Shaping a nanobody to the helical face of a DUF2312 protein

The site on this DUF2312 domain-containing protein from Hyphomicrobiales poses a problem of mixed chemistry. Its helices display leucine, isoleucine and alanine among acidic, basic and amide side chains, so a binder must cover nonpolar surface while accommodating the polar groups beside it. The binder here is a nanobody. No experiment stands behind the structures or binding outcomes that follow; all are computed predictions.

Target sequence: MDKTTLLTLFTEARRRAEAGDLDIMAQYEIIRELEKQGLPSEKARAILARLIEAQDIDLAEMERLLDVMDQG

Starting nanobody: QVQLQESGGGLVQPGGSLRLSCAASGTIISLPLMGWYRQAPGKERELVASILSNGETLYAESVEGRFTISRDNVKNTLYLQMNSLKPEDTAMYYCRDYYSNSWGQGTQVTVSS

Here is the predicted structure of the unmutated complex.
């Protein structure tokens, strides 16, 4: 895989991670509001779990791509 | 600072439909998370629907299947399509941007026969 393609994949993963961080912060506030009002939060917490999982995947992909680019 | 302005409210009969709009303007163009809230007289403001930057949506159980949130990122406008309206949907509806913690002034929805 050439360096231009690696850099593109890294940049895309970074953009997803930045957006994901904002989504995680806002979703946590929604959960807090629901639970303070005694409302069901199960769906909201499921979304948060998926956001965290996606964030972990994107951060790991960035680290992997940096390692690959360093070896070339 | 983000400015939010709701429109599209009104009086409808039970079973009717309305489409709310929330126009966003100001110094923030990022659209990470926005939502619709409502407040009926004597009740706390409650979440109706939210939409994430990735497009994933969340609905209150009381409106799921009847309401649809969507966003036009070119127009910086948030929408709420409300179908099969019931008297218990009567409330002032507010738009929120979570990042700036900005609220609109609200638009009244009244569902009565």
């Amino acid at each position: 895989m050439d360096k231009t393609t690696l850099l593109t994949l890294f940049t895309e993963a970074r953009r997803r991670a930045e957006a994901g961080d904002l989504d995680i912060m806002a979703q946590y506030e929604i959960i807090r509001e629901l639970e303070k009002q005694g409302l069901p939060s199960e769906k909201a917490r499921a979304i948060l779990a998926r956001l965290i999982e996606a964030q972990d995947i994107d951060l790991a992909e960035m680290e992997r791509l940096l390692d690959v680019m360093d070896q070339g | 600072q983000v400015q939010l302005q709701e429109s599209g409210g009104g009086l409808v009969q039970p079973g009717g439909s309305l489409r709310l709009s929330c126009a966003a303007s100001g110094t923030i163009i990022s659209l990470p998370l926005m939502g619709w809230y409502r407040q009926a007289p004597g009740k706390e403001r409650e979440l109706v629907a939210s939409i994430l930057s990735n497009g994933e949506t969340l609905y209150a159980e009381s409106v799921e299947g009847r309401f649809t949130i969507s966003r036009d990122n070119v127009k910086n406008t948030l929408y709420l399509q409300m179908n099969s309206l019931k008297p218990e949907d009567t409330a002032m509806y507010y738009c929120r941007d979570y990042y700036s913690n900005s609220w609109g002034q609200g638009t009244q929805v009244t569902v009565s026969s």

Numbering is sequential along each chain and follows no antibody scheme. In the starting model, the nanobody's CDR2 loop sets L52 against target D23 and L51, S53 against target D23, E56 against target I47 and R50, and L58 against target K43, A44 and I47. CDR1 and CDR3 cover parts of the target helix from L22 to E33, and the framework adds polar bonds. Each variant is compared with the baseline, the best design at that point.

Regarding the target, the L52→E + Y99→M variant is predicted to be a far worse binder than the baseline. No reliable complex emerges. Previously, L52 lay against target D23 and L51, and Y99 against target L22. A carboxylate near target D23 is plausibly repelled, although the two mutations cannot be separated.

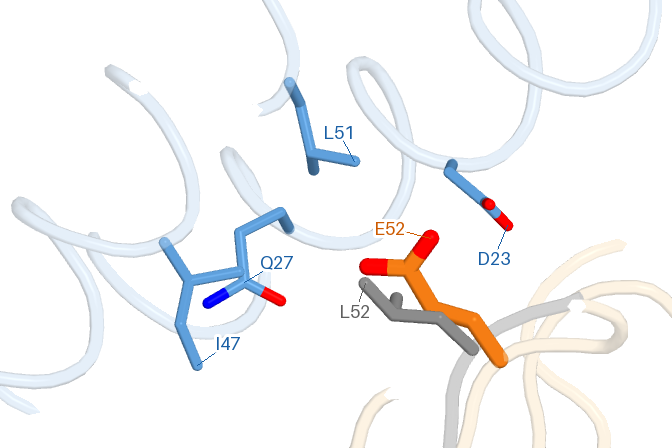
L52→E is laid onto the earlier pose near target D23, Q27, I47 and L51, with the old side chain gray, the new one orange and target residues blue. Each close-up shows one of several predicted models, with close polar atoms joined by dashes; a bond that most other predictions lack is treated as absent in the text.

With L52→Y + S53→V in place, the target is engaged far worse in the model than by the baseline. The nanobody again finds no dependable position. S53 had hydrogen-bonded to target D23 through both backbone and side chain. Valine lacks its hydroxyl, and tyrosine may be too large for the leucine's place.

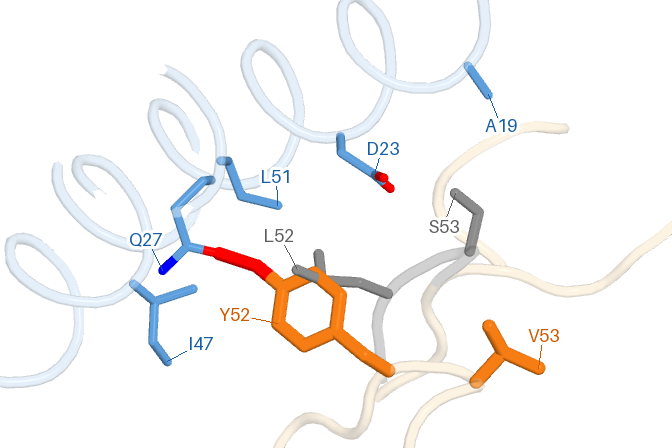
L52→Y + S53→V is shown with target A19, D23, Q27, I47 and L51.

Predicted engagement of the target by the T57→I variant intensifies, and it becomes the baseline. This CDR2 residue only grazes target I47, whether threonine or isoleucine, so its contacts do not explain the gain.

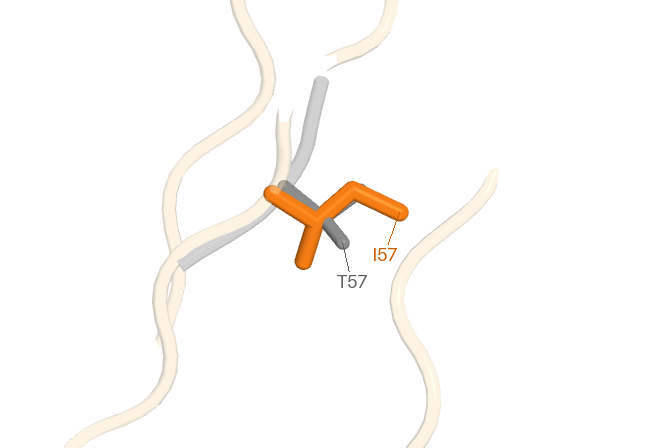
T57→I is shown with no target residue close enough to be drawn.

The S50→Q + L58→F variant is predicted to be a far worse binder than the baseline. In CDR2, Q50 gains a hydrogen bond to target Q27 and presses on target I30, which serine only brushed, while F58 adds target L34 to the leucine's partners. Framework L47 also reaches target I30, but binder L33, Y37 and N54 lose contacts with target L22, E33 and D23, respectively. The larger side chains may make their gains by displacing the rest of the interface.

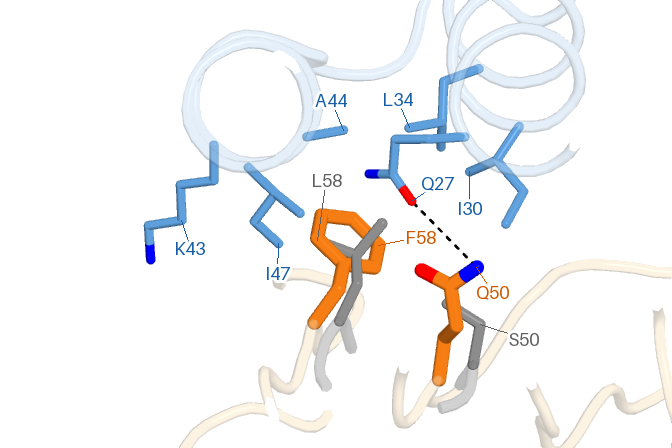
S50→Q + L58→F is shown with target Q27, I30, L34, K43, A44 and I47.

With L33→W + E56→Y in place, computed binding is far worse than the baseline's. No credible arrangement of the complex is found. In the baseline, L33 of CDR1 rests on target L22, and E56 forms a salt bridge with target R50. Added bulk, lost charge or both could be responsible.

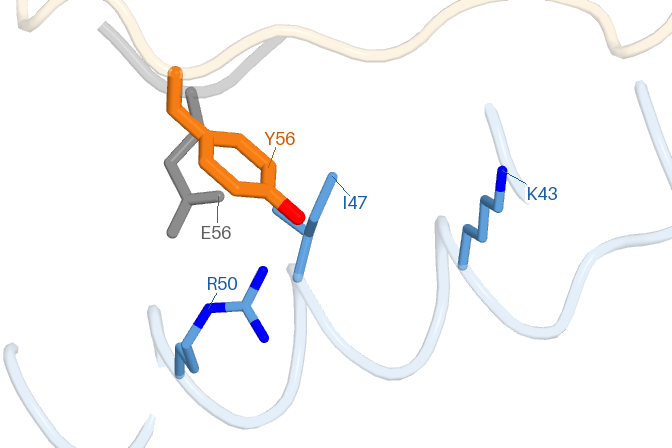
E56→Y is laid onto the earlier pose beside target K43, I47 and R50.

Modelled engagement by the variant with E56→Y alone wanes sharply. Tyrosine lies along target I47, R50 and L51 but cannot replace the salt bridge. Binder S53 and N54 also lose their backbone hydrogen bonds to target D23, and L33 leaves target L22. This mutation is thus damaging without the tryptophan, which suggests that the charge pair helps hold CDR2 in register.

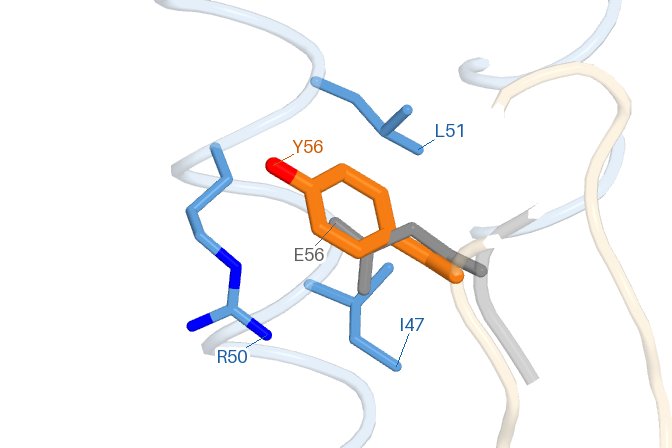
E56→Y is shown with target I47, R50 and L51.

Regarding the target, the Y98→R variant is predicted to be a worse binder than the baseline. The arginine in CDR3 keeps tyrosine's contacts with target A26 and I30 and adds salt bridges to target E29 and E33, while binder R96 loses its own bridge to E29. The new charge probably competes for acids that already have a partner.

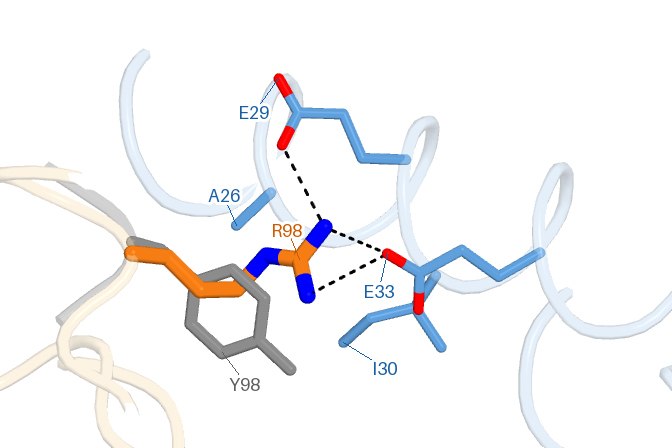
Y98→R is shown with target A26, E29, I30 and E33.

With P32→R + I57→T in place, the target is expected to be engaged worse than by the baseline. In CDR1, proline had no lasting contact, and arginine only skims target D23. Binder L33 trades target L22 for target I30 and a backbone hydrogen bond to D23, while N54 loses its bond to that aspartate. Undoing the favorable mutation at position 57 may account for the decline, leaving the arginine's effect uncertain.

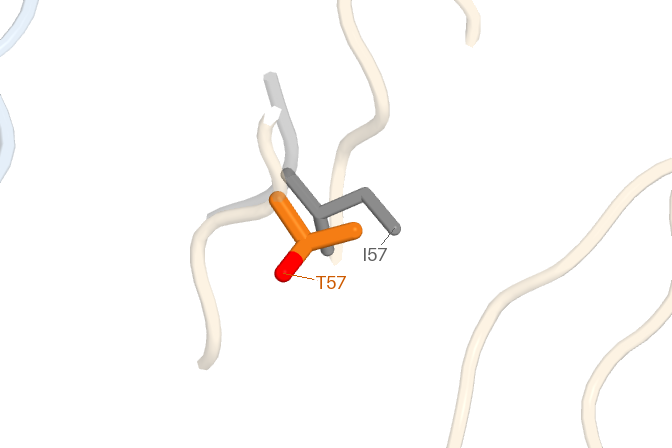
I57→T is shown with no target residue near enough to appear.

Predicted engagement by the L31→A + S53→N variant persists roughly unchanged, and the baseline is kept. Shortening L31 in CDR1 gives up target A19, which N53 now touches while retaining the backbone hydrogen bond to target D23. Serine's side-chain bond disappears, but binder Y99 gains hydrogen bonds to target D23 and the backbone of target A19. L52 takes over target I47 from E56, and binder L33 and N54 lose contacts. The gains and losses appear to cancel.

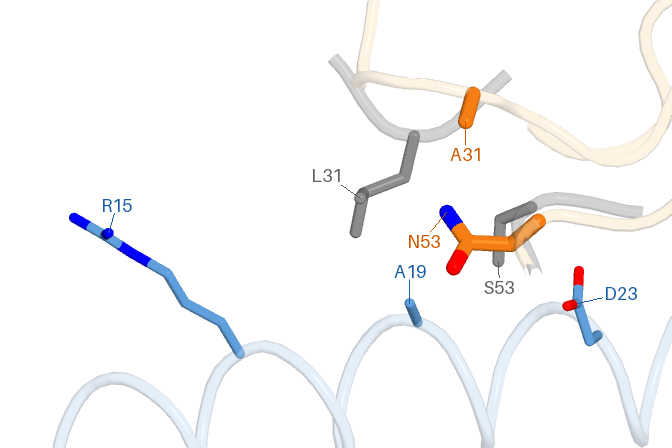
L31→A + S53→N is shown with target R15, A19 and D23.

The S53→A + E56→R variant is predicted to be a far worse binder than the baseline. The model cannot place it with confidence. Alanine removes the hydroxyl that bonded to target D23, and arginine puts a positive charge where glutamate paired with target R50. The charge reversal is the likelier cause, given the tyrosine result at position 56, but it is not isolated here.

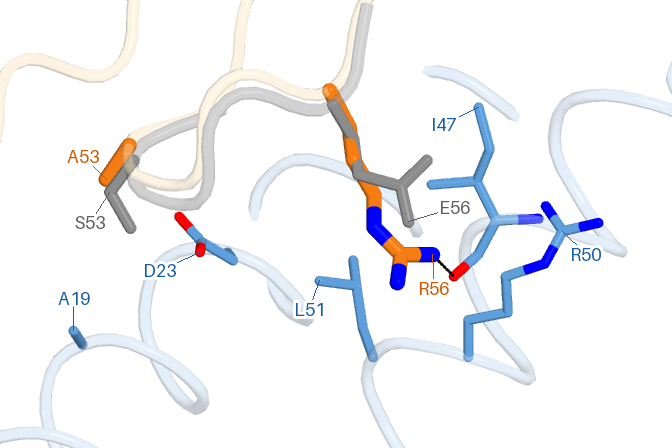
S53→A + E56→R is shown with target A19, D23, I47, R50 and L51.

With L33→A + L58→I in place, the target is engaged worse in the model than by the baseline. A33 gives up target L22 and makes only glancing contact with target D23 and A26, while I58 retains the leucine's partners. Binder S50 settles against target I30, and framework E44 loses its hydrogen bond to target Q37. Isoleucine's branching near the backbone may shift the fit, though either mutation could contribute.

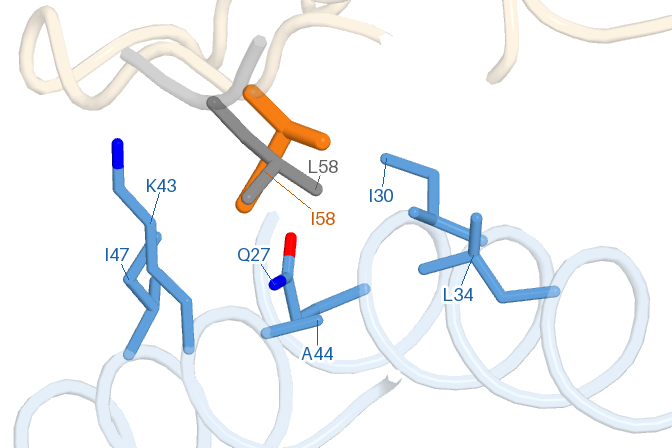
L58→I is shown with target Q27, I30, L34, K43, A44 and I47.

Computed engagement by the L33→Y + S50→H variant falls steeply. Both new side chains hydrogen-bond to target Q27, with Y33 against target D23 and A26 and H50 against target I30. Although binder L52 and Y99 gain contacts, L52 leaves target D23, S53 loses its backbone bond there, and Y37 loses its packing against target E33. As with glutamine at position 50, added bulk near target Q27 seems to disturb better interactions.

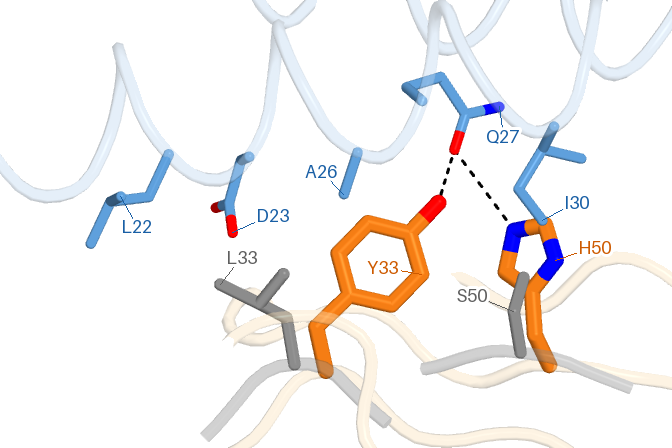
L33→Y + S50→H is shown with target L22, D23, A26, Q27 and I30.

Regarding the target, the M34→I + Y98→L variant is predicted to be a better binder than the baseline, and both mutations are carried forward. L98 covers target A26 and I30 as tyrosine did, so this nonpolar patch apparently needs no aromatic ring. Residue 34 in CDR1 has no persistent target contact in either form, making any effect likely indirect. Binder Y99 gains a hydrogen bond to target D23, and L33 leaves target L22. Neither mutation can be credited alone.

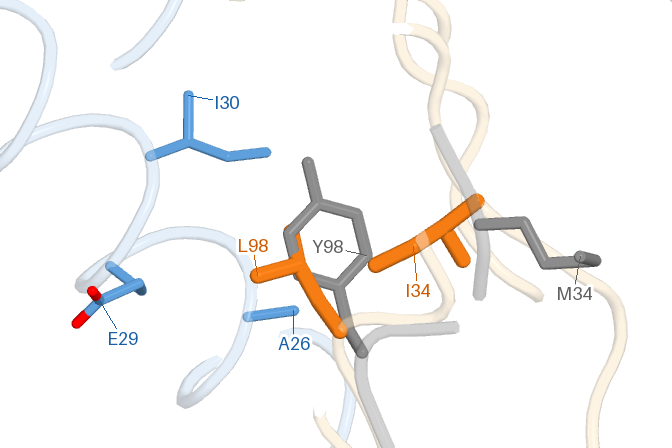
M34→I + Y98→L is shown with target A26, E29 and I30.

With L33→A + S53→Q in place, the target is predicted to be engaged better still, and this variant becomes the baseline. L33 had by now no stable contact to lose, and alanine lightly brushes target D23. Q53 keeps the backbone hydrogen bond to that aspartate without serine's side-chain bond. Binder L52 gains target Q27, whereas L31 and L98 lose target A19 and A26, respectively. These exchanges do not clearly explain the gain, but they show that the serine hydroxyl is dispensable here.

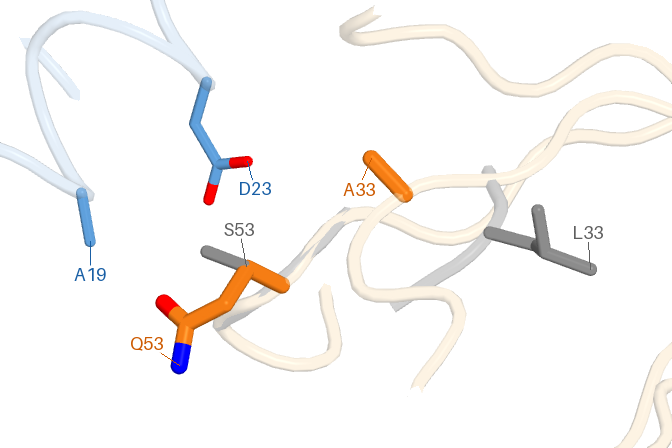
L33→A + S53→Q is shown with target A19 and D23.

Predicted engagement by the L52→G variant wanes greatly. Leucine spanned target D23, Q27 and L51, whereas glycine scarcely reaches D23. No other contact is lost, so the missing side chain, perhaps along with a more flexible loop, is the probable cause.

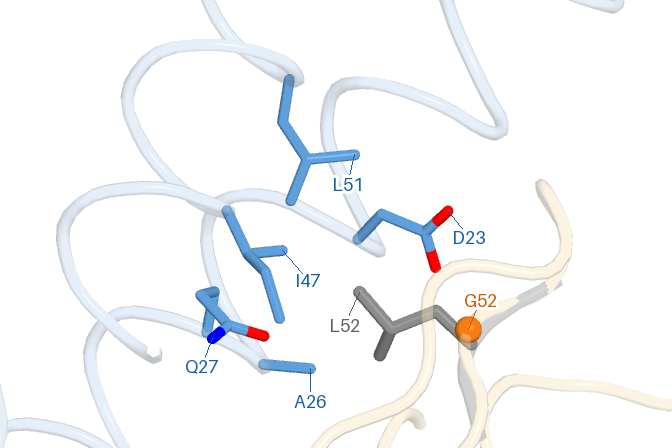
L52→G is shown with target D23, A26, Q27, I47 and L51.

The L52→D + N101→D variant is predicted to be a far worse binder than the baseline. D52 loses the leucine's packing and brings a negative charge close to target D23, to which binder Q53 and N54 no longer make backbone hydrogen bonds. Residue 101 in CDR3 has no sustained target contact before or after, so repulsion and lost packing at position 52 offer the simpler explanation.

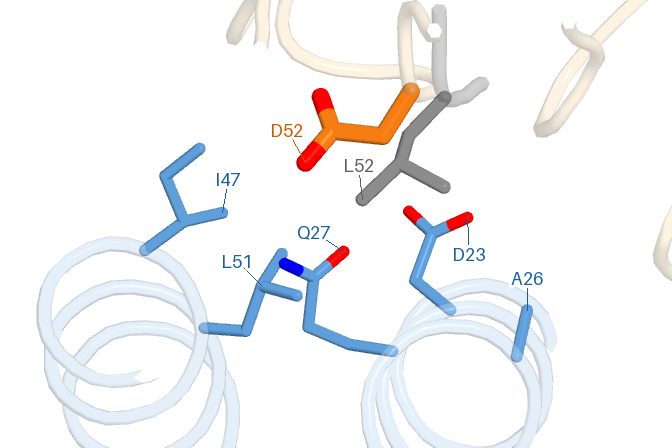
L52→D is shown with target D23, A26, Q27, I47 and L51.

The best design overall carries L33→A + M34→I + S53→Q + T57→I + Y98→L. It is predicted to bind far better than the starting nanobody, and its interface is modelled with confidence.

Final nanobody: QVQLQESGGGLVQPGGSLRLSCAASGTIISLPAIGWYRQAPGKERELVASILQNGEILYAESVEGRFTISRDNVKNTLYLQMNSLKPEDTAMYYCRDLYSNSWGQGTQVTVSS

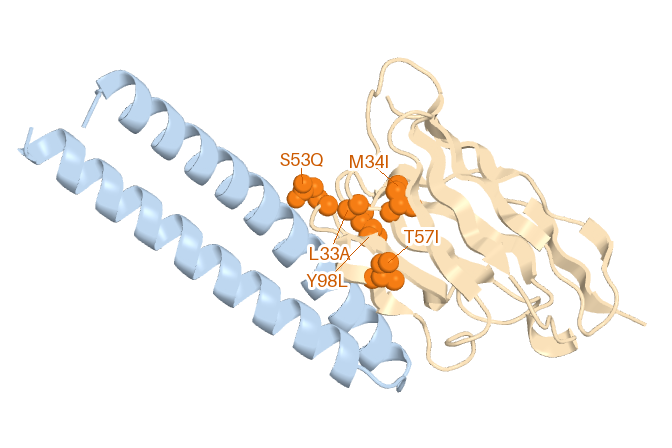
The whole final complex is shown with the target pale blue, the binder pale orange and the side chains that differ from the start as orange spheres.

For this target, the predictions favor an interface built around CDR2. They favor leucine at binder position 52, spanning target D23, Q27 and L51, and glutamate at 56, paired with target R50. The backbone at 53 and 54 bonds to target D23, with serine, asparagine or glutamine tolerated at 53. Leucine at 58 covers target K43, A44 and I47, and isoleucine is preferred to threonine at 57 for reasons the contacts leave open. In CDR3, R96 pairs with target E33 and Y99 meets target L22 and D23. The unvaried framework supplies Y37 to target E33, E44 and R45 to target Q37, E61 to target P40 and E64 to target K43. Alanine at 33 with glutamine at 53, and isoleucine at 34 with leucine at 98, are favored as pairs.

The predictions disfavor removing the side chain at binder position 52, giving up the acid at 56 and placing arginine at 98. On the weaker evidence of paired mutations, they also disfavor acidic or aromatic residues at 52 and added bulk at 33, 50 and 58. New local contacts tend not to pay when they come at the expense of the CDR2 backbone's hold on target D23.